# Tuning a minibinder against a Parcubacteria thioesterase

The target was a thioesterase from the Parcubacteria group, possibly one domain of a larger protein. The binding site lay across several strands and their neighbouring loops, with both nonpolar and charged side chains exposed.

Target sequence: MTKPRAFQDYFPRMTCFGCGPNNRSGLKIKSFWTEDGLNVICSWKPKITHSSGMPNVLQGGIIATLIDCHSIWTAIAYDYRDENRSFGTEPMPGYVTGTFNEIRLMRPTPLDAKIVLCARVINKLRKKAIIHCELFADGVLCAKGEITAIRLEESRYIR

The binder was a helical miniprotein of 70 residues.

Starting sequence: DEEERRTLRRMLRNAEKALAYNTDPNSSPVSPDSPEALVTMEGALRMRYDPSEIRSLRALIAYLRRQLAQ

Here is the predicted structure of the unmutated complex.
Amino acid sequence: MTKPRAFQDYFPRMTCFGCGPNNRSGLKIKSFWTEDGLNVICSWKPKITHSSGMPNVLQGGIIATLIDCHSIWTAIAYDYRDENRSFGTEPMPGYVTGTFNEIRLMRPTPLDAKIVLCARVINKLRKKAIIHCELFADGVLCAKGEITAIRLEESRYIR
Amino acid sequence: DEEERRTLRRMLRNAEKALAYNTDPNSSPVSPDSPEALVTMEGALRMRYDPSEIRSLRALIAYLRRQLAQ
């Protein structure tokens, strides 16, 4: 049985700071379907360079980046599946972040913790997808977001 | 590797405690805005989750169990 391929690895030349495989300074998140077919999950480990400047606290902007990128890839994955297309085929669903409806930092996120994000599309209307995303550190809910993603007619990603 | 597996087990244990606290009718979860939830791990494990957060917590638990079964 082969190991599942991360969504981002289907586009190995992308350079996004949050999710691009081809950005040596980037966070390089990897996202996967869970077995329930509803949730999309990302596991990520902070480095000391992601510090907020407070003892053992992950920087809030890094948290927003994780939520943003993982949510967009969740919308992309839903559209590939809903359109019955193999992941990675052209045309790539061209989602861009429209609005951070909410990003809530609920408690300090430990820098020395393994981070897991869980996201799902909760609503789609025309070109909009609404994504809920929760961020857990060491199994404890630390942050959450609601992101509005906008699907453009063509993807703007260089890939 | 053994360190990664210890980390996954710790995460799972914490997630399961949080779920148990939110599904046991005899428990009294604390507000996520309370000082207890903000300051201590014990208080954070007792936070009240809304239904959407419970769904994500269940998905997290399933994911962790599968990782540990490999």
């Amino acid at each position: 049985m082969t190991k599942p391929r991360a969504f981002q690895d289907y586009f190995p030349r992308m350079t996004c700071f949050g999710c691009g495989p081809n950005n040596r300074s980037g966070l390089k998140i990897k996202s996967f379907w869970t077995e329930d077919g509803l949730n999309v999950i990302c596991s990520w480990k902070p480095k000391i360079t992601h510090s907020s400047g407070m003892p053992n606290v992950l920087q809030g902007g890094i948290i927003a980046t994780l939520i943003d990128c993982h949510s967009i890839w969740t919308a992309i994955a839903y559209d590939y599946r809903d359109e019955n297309r193999s992941f990675g085929t052209e045309p790539m669903p061209g989602y861009v972040t429209g609005t951070f409806n909410e990003i809530r930092l609920m408690r300090p996120t430990p820098l020395d913790a393994k981070i897991v994000l869980c996201a799902r599309v909760i609503n789609k209307l025309r070109k909009k997808a609404i994504i809920h995303c929760e961020l857990f550190a060491d199994g404890v809910l630390c942050a959450k977001g609601e992101i509005t993603a906008i699907r453009l007619e063509e993807s703007r990603y260089i890939r | 590797d053994e360190e990664e597996r210890r980390t996954l087990r710790r995460m799972l244990r914490n997630a399961e405690k949080a779920l148990a606290y939110n599904t046991d009718p005899n428990s009294s979860p604390v507000s996520p805005d309370s000082p207890e939830a903000l300051v201590t791990m014990e208080g954070a494990l007792r936070m009240r989750y809304d239904p959407s957060e419970i769904r994500s917590l269940r998905a997290l638990i399933a994911y962790l169990r599968r990782q540990l079964a490999q």

All structures and outcomes here were computed by a model, not measured in a laboratory. Each candidate was made from, and compared with, the best design up to that point, called the parent sequence. Changes always refer to the binder.

## A59→R

Model output for A59→R: greatly impaired binding to the target. In helix 4, alanine had rested against target N39. Arginine kept that contact but brought a positive charge near target R120, and binder S56 lost touch with target C118. Repulsion and added bulk probably unsettled the helix. The change was dropped.

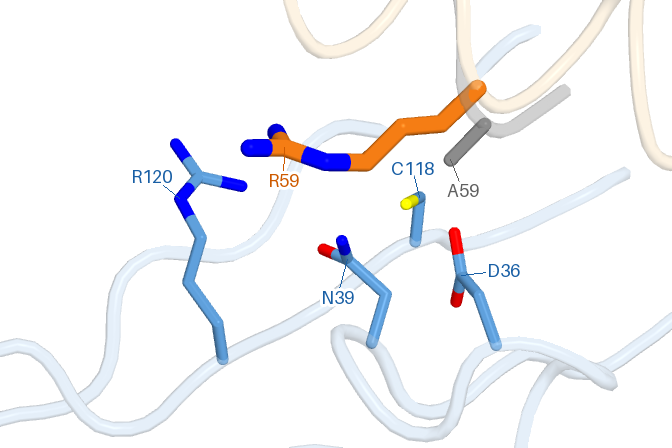
A59→R near target D36, N39, C118 and R120, with the old side chain gray, the new one orange and target residues blue. The close-ups each come from a single predicted structure, whose polar contacts are dashed; the text goes by what most predictions agree on, which may be fewer bonds.

## L38→Q

Under L38→Q, predicted binding was better. The helix 2 leucine had leaned on target R107, whereas glutamine only grazed M106, R107 and P108. A polar amide may suit this loop edge better, although such light contacts did not explain the gain. This candidate became the parent sequence.

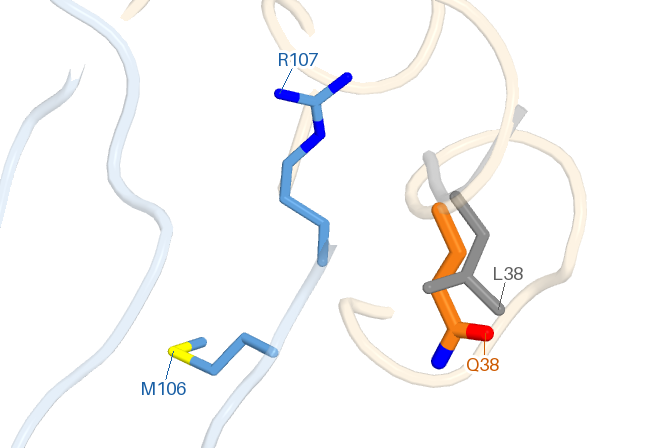
L38→Q beside target M106 and R107.

## L45→T and R66→E

Introducing L45→T and R66→E left predicted affinity about the same. Position 45, in helix 3, brushed target V140 with either side chain. In helix 4, R66 had formed a salt bridge with target E35, and glutamate put a like charge there instead. The bridge therefore seemed to matter little. Neither change was kept.

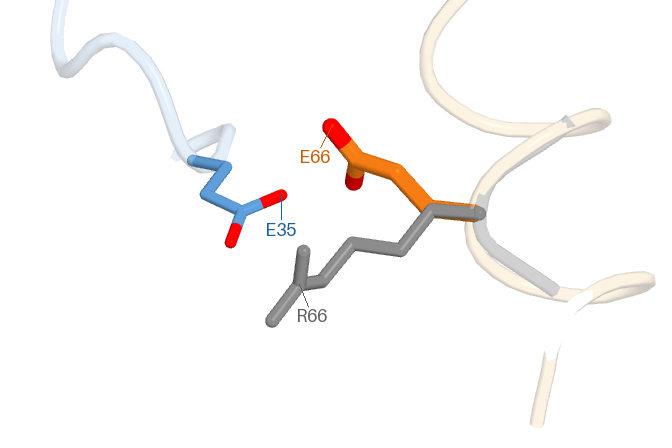
R66→E beside target E35.

## A37→V, R55→P, L60→T and R66→K

For A37→V, R55→P, L60→T and R66→K together, the model gave greatly impaired binding and could not place the binder reliably. Binder A37 had skimmed target R107, R55 had sat near R120, and R66 had paired with E35. Binder L60 had covered target V116, F136 and G139. Proline can break a helix, and threonine offers less nonpolar surface than leucine, but no single cause was isolated. The parent sequence stood.

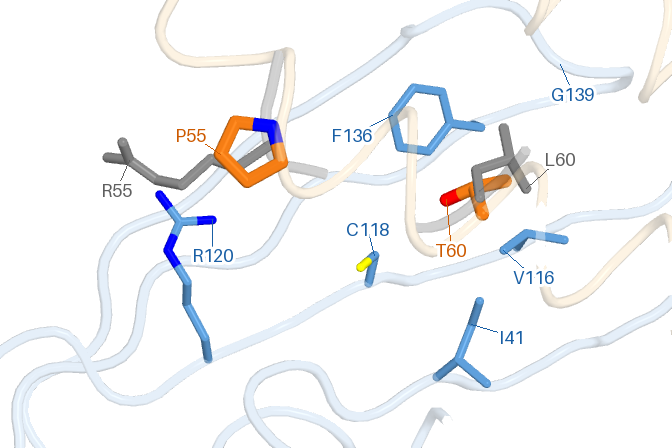
L60→T and R55→P near target I41, V116, C118, R120, F136 and G139.

## V39→T and L57→A

Under V39→T and L57→A, binding was predicted to be better. Position 39, in helix 2, had no lasting target contact before or after. In helix 4, alanine met target F136 as leucine had, and elsewhere binder A15 settled against target G139. The smaller side chain may have allowed a closer fit, though the two changes were not separated. Both were carried forward.

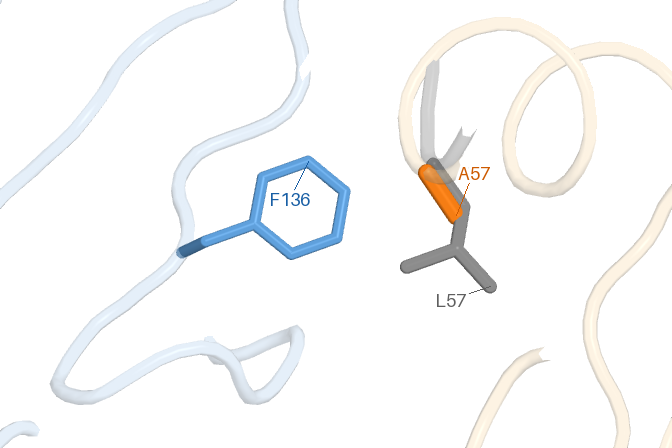
L57→A beside target F136.

## S56→E

Introducing S56→E lowered predicted affinity. This helix 4 serine had lain over target C118, E134 and F136, hydrogen bonding to R120 and E134. Glutamate gained a salt bridge to R120 and a hydrogen bond to N39, but placed its charge beside E134. That repulsion apparently outweighed the new bonds, and serine was retained.

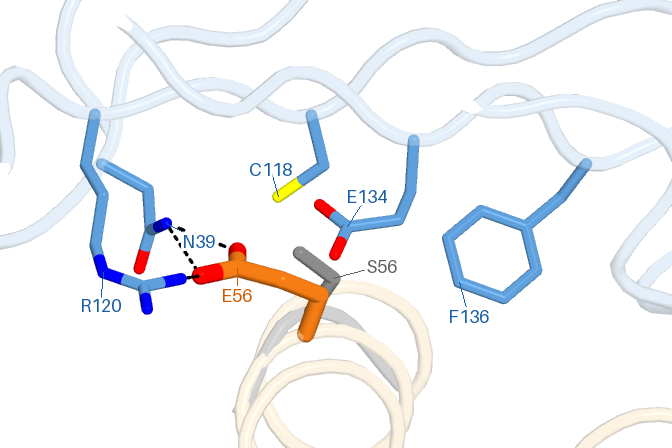
S56→E among target N39, C118, R120, E134 and F136.

## P32→A, M41→I, L45→I and A59→V

Model output for P32→A, M41→I, L45→I and A59→V: improved binding. Loop residue A32 pressed against target M106, which proline had only brushed. In helix 3, the isoleucines preserved the earlier contacts with target V140, close at position 41 and faint at 45. Valine at 59 still met target N39 and also reached C118, without the charge that arginine had brought.

Elsewhere, binder Q38 hydrogen bonded to the backbone of target M106, and binder A44 reached V140. Snugger nonpolar packing was a plausible explanation, but the credit belonged to the group. This candidate became the parent sequence.

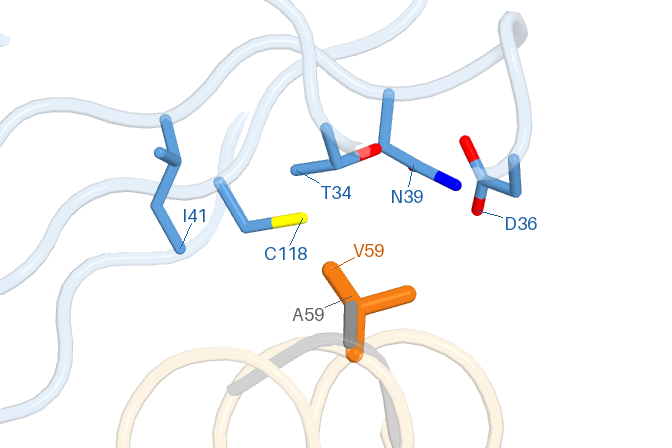
A59→V near target T34, D36, N39, I41 and C118.

## A44→Q

Under A44→Q, predicted binding was far worse. The helix 3 alanine had fitted against target R107 and V140, while glutamine touched only R107. Binder A32, A37 and I41 also lost contacts with target M106, R107 and V140, respectively. The longer polar side chain probably wedged this region apart, and the change was discarded.

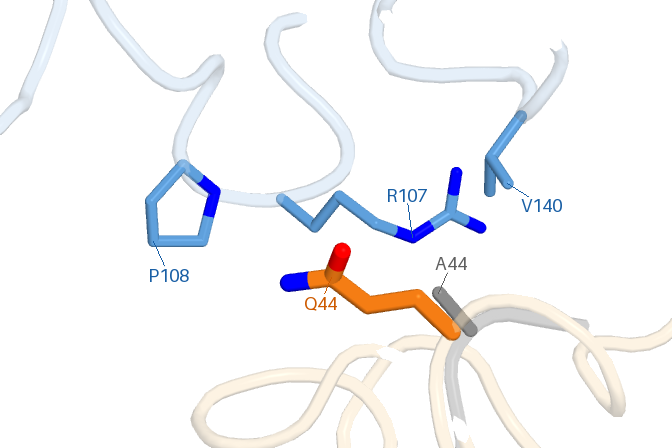
A44→Q near target R107, P108 and V140.

## Y63→F

Introducing Y63→F kept predicted affinity roughly level. The helix 4 tyrosine had lain against target I41, and phenylalanine touched S43 and V116 as well. The hydroxyl appeared dispensable, yet the wider contact brought no clear benefit. Tyrosine stayed.

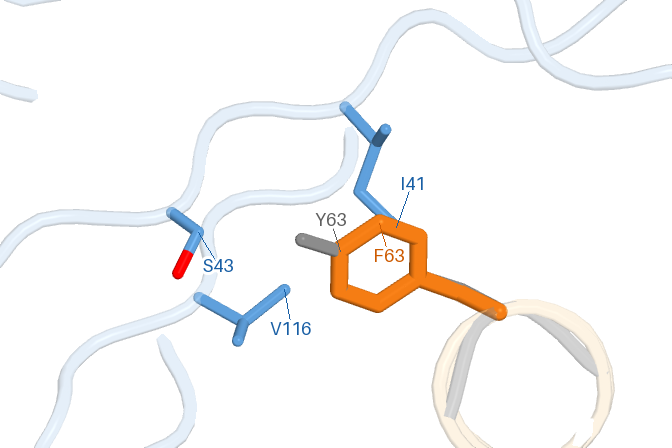
Y63→F beside target I41, S43 and V116.

## S56→M

The model reported essentially unaltered binding for S56→M. Methionine gave up serine's hydrogen bonds but spread across target C118, A119, R120, H132, E134 and F136. Neighbouring binder S52 lost its bonds to R120 and E134 too. Added packing may have offset these losses, suggesting that glutamate's difficulty here had been charge more than size. The change was not adopted.

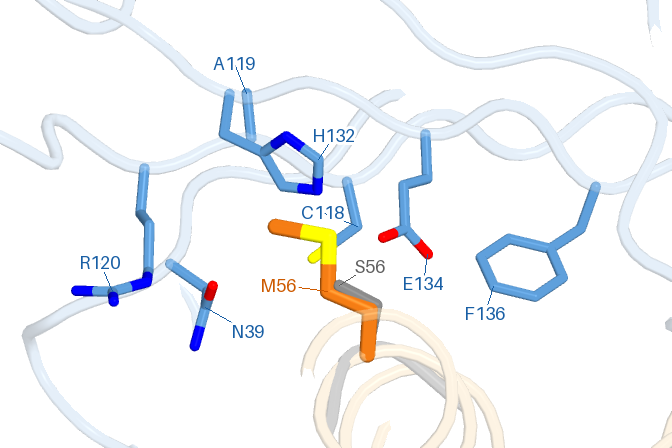
S56→M among target N39, C118, A119, R120, H132, E134 and F136.

## L8→Q, Y49→H, L60→I and Y63→R

Under L8→Q, Y49→H, L60→I and Y63→R, predicted binding was far worse, with no dependable bound arrangement. Binder L8 had only grazed target K114, but loop residue Y49 had lain on L141 and hydrogen bonded to its backbone. Binder L60 and Y63 had covered the nonpolar patch around target F136 and I41. Reshaping or charging several packing residues at once may have been too disruptive. All were rejected.

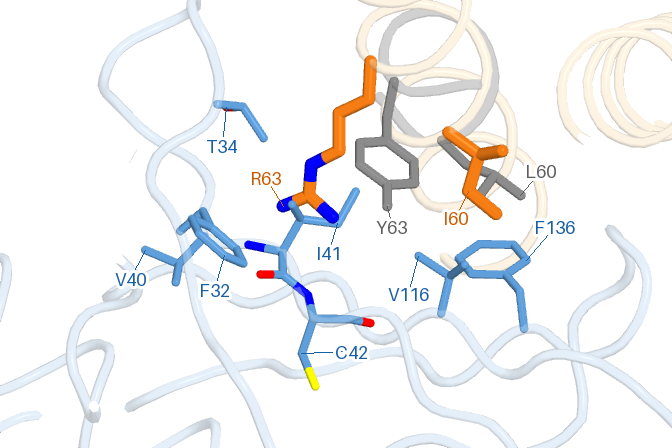
L60→I and Y63→R, laid onto the parent sequence's pose, near target F32, T34, V40, I41, C42, V116 and F136.

## R66→V

Introducing R66→V made little difference to predicted affinity. Valine lost the salt bridge to target E35 and hardly reached that residue. Like the earlier glutamate, it suggested that this ion pair contributed little, perhaps because water competed for it. The parent sequence was unchanged.

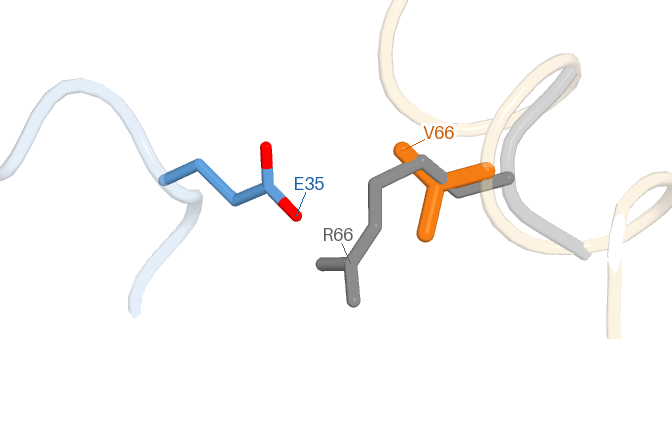
R66→V beside target E35.

## E4→Q, A37→G, Y49→F and L60→Y

Model output for E4→Q, A37→G, Y49→F and L60→Y: greatly impaired binding. Q4 lost the salt bridge to target K114, while G37 preserved a backbone hydrogen bond to R107. F49 still lay on target L141 but no longer bonded to its backbone. Y60 kept leucine's contacts and added a hydrogen bond to the backbone of target G139.

Binder A32 and Q38, meanwhile, lost contact with target M106. The larger ring at 60 may have shifted the binder, or the missing hydroxyl at 49 may have loosened it. None of the changes was kept.

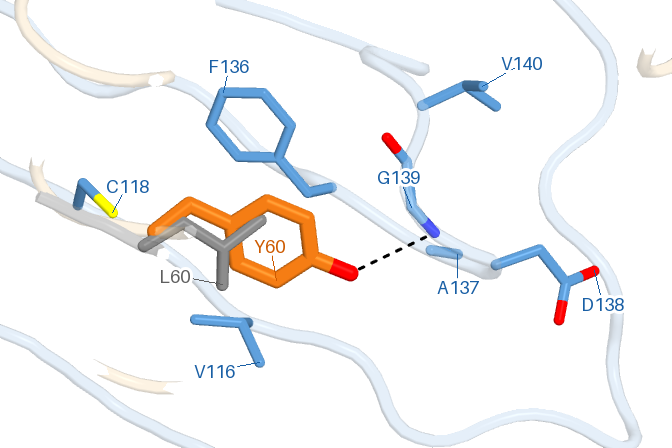
L60→Y near target V116, C118, F136, A137, D138, G139 and V140.

## E4→T, A15→R, A32→T and Y63→L

Under E4→T, A15→R, A32→T and Y63→L, predicted binding was far worse, and the binder's placement became uncertain. The original residues had contacted target K114, G139, M106 and I41, respectively. Alanine at 15, in helix 1, had sat close against a glycine, where arginine might not fit, although any of the changes could have contributed. The candidate was set aside.

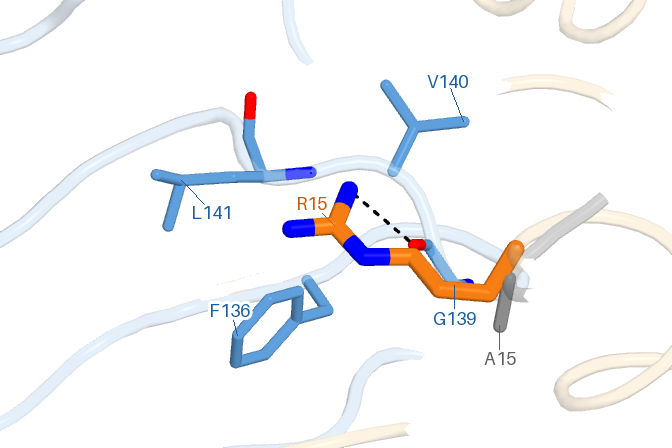
A15→R near target F136, G139, V140 and L141.

## A15→K, E53→G, S56→A and Y63→W

Introducing A15→K, E53→G, S56→A and Y63→W sharply lowered predicted affinity and left no trustworthy model of the complex. Binder E53 had touched target E134 and L141 and formed a salt bridge with K144. Glycine removed that side chain and may have weakened helix 4. Alanine at 56 could not make serine's hydrogen bonds, while lysine and tryptophan added bulk facing target G139 and I41. These effects could not be disentangled, and the parent sequence stood.

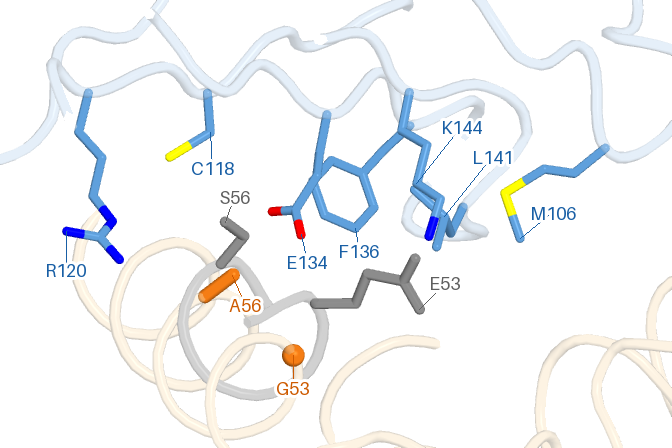
S56→A and E53→G near target M106, C118, R120, E134, F136, L141 and K144.

## E4→N

The model gave about the same binding for E4→N. In helix 1, a hydrogen bond to target K114 replaced the salt bridge, so a neutral polar group appeared sufficient. Glutamate was retained.

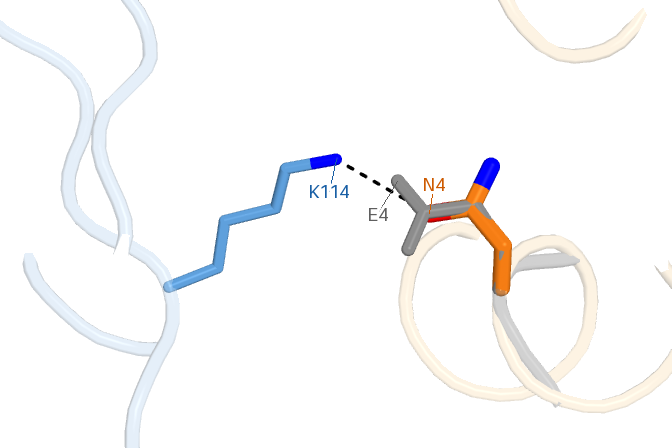
E4→N beside target K114.

## What the predictions favored

The best design carried P32→A, L38→Q, V39→T, M41→I, L45→I, L57→A and A59→V. It was predicted to bind far better than the starting sequence, with a confidently modelled interface.

Final sequence: DEEERRTLRRMLRNAEKALAYNTDPNSSPVSADSPEAQTTIEGAIRMRYDPSEIRSARVLIAYLRRQLAQ

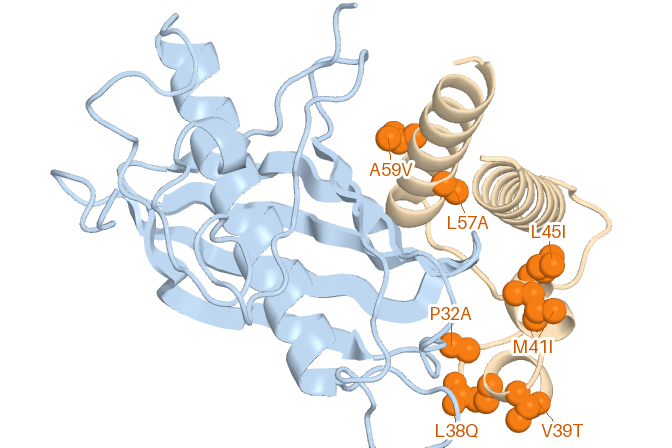
The final complex, with the target pale blue, the binder pale orange and side chains that differ from the start as orange spheres.

The predictions favored a close, largely nonpolar fit of helix 4 across the target's strands. Binder A57, V59 and L60 covered target V116, C118 and F136, while position 63 accepted tyrosine or phenylalanine against target I41. Position 56, facing target R120 and E134, suited an uncharged residue, either serine or methionine.

Along the target's loops, the favored design placed small binder residues A15, A32 and A44 against G139, M106 and V140, with polar Q38 beside R107. Binder Y49 held target L141, and E53 paired with K144. Replacements of A15, Y49, E53 and L60 fared badly in the model, but only alongside other changes, so their individual importance remained uncertain.

The salt bridges at binder positions 4 and 66 appeared optional. The clearest things to avoid, by these predictions, were a long polar side chain at 44, a negative charge at 56 beside target E134, and a bulky positive residue at 59 beside target R120.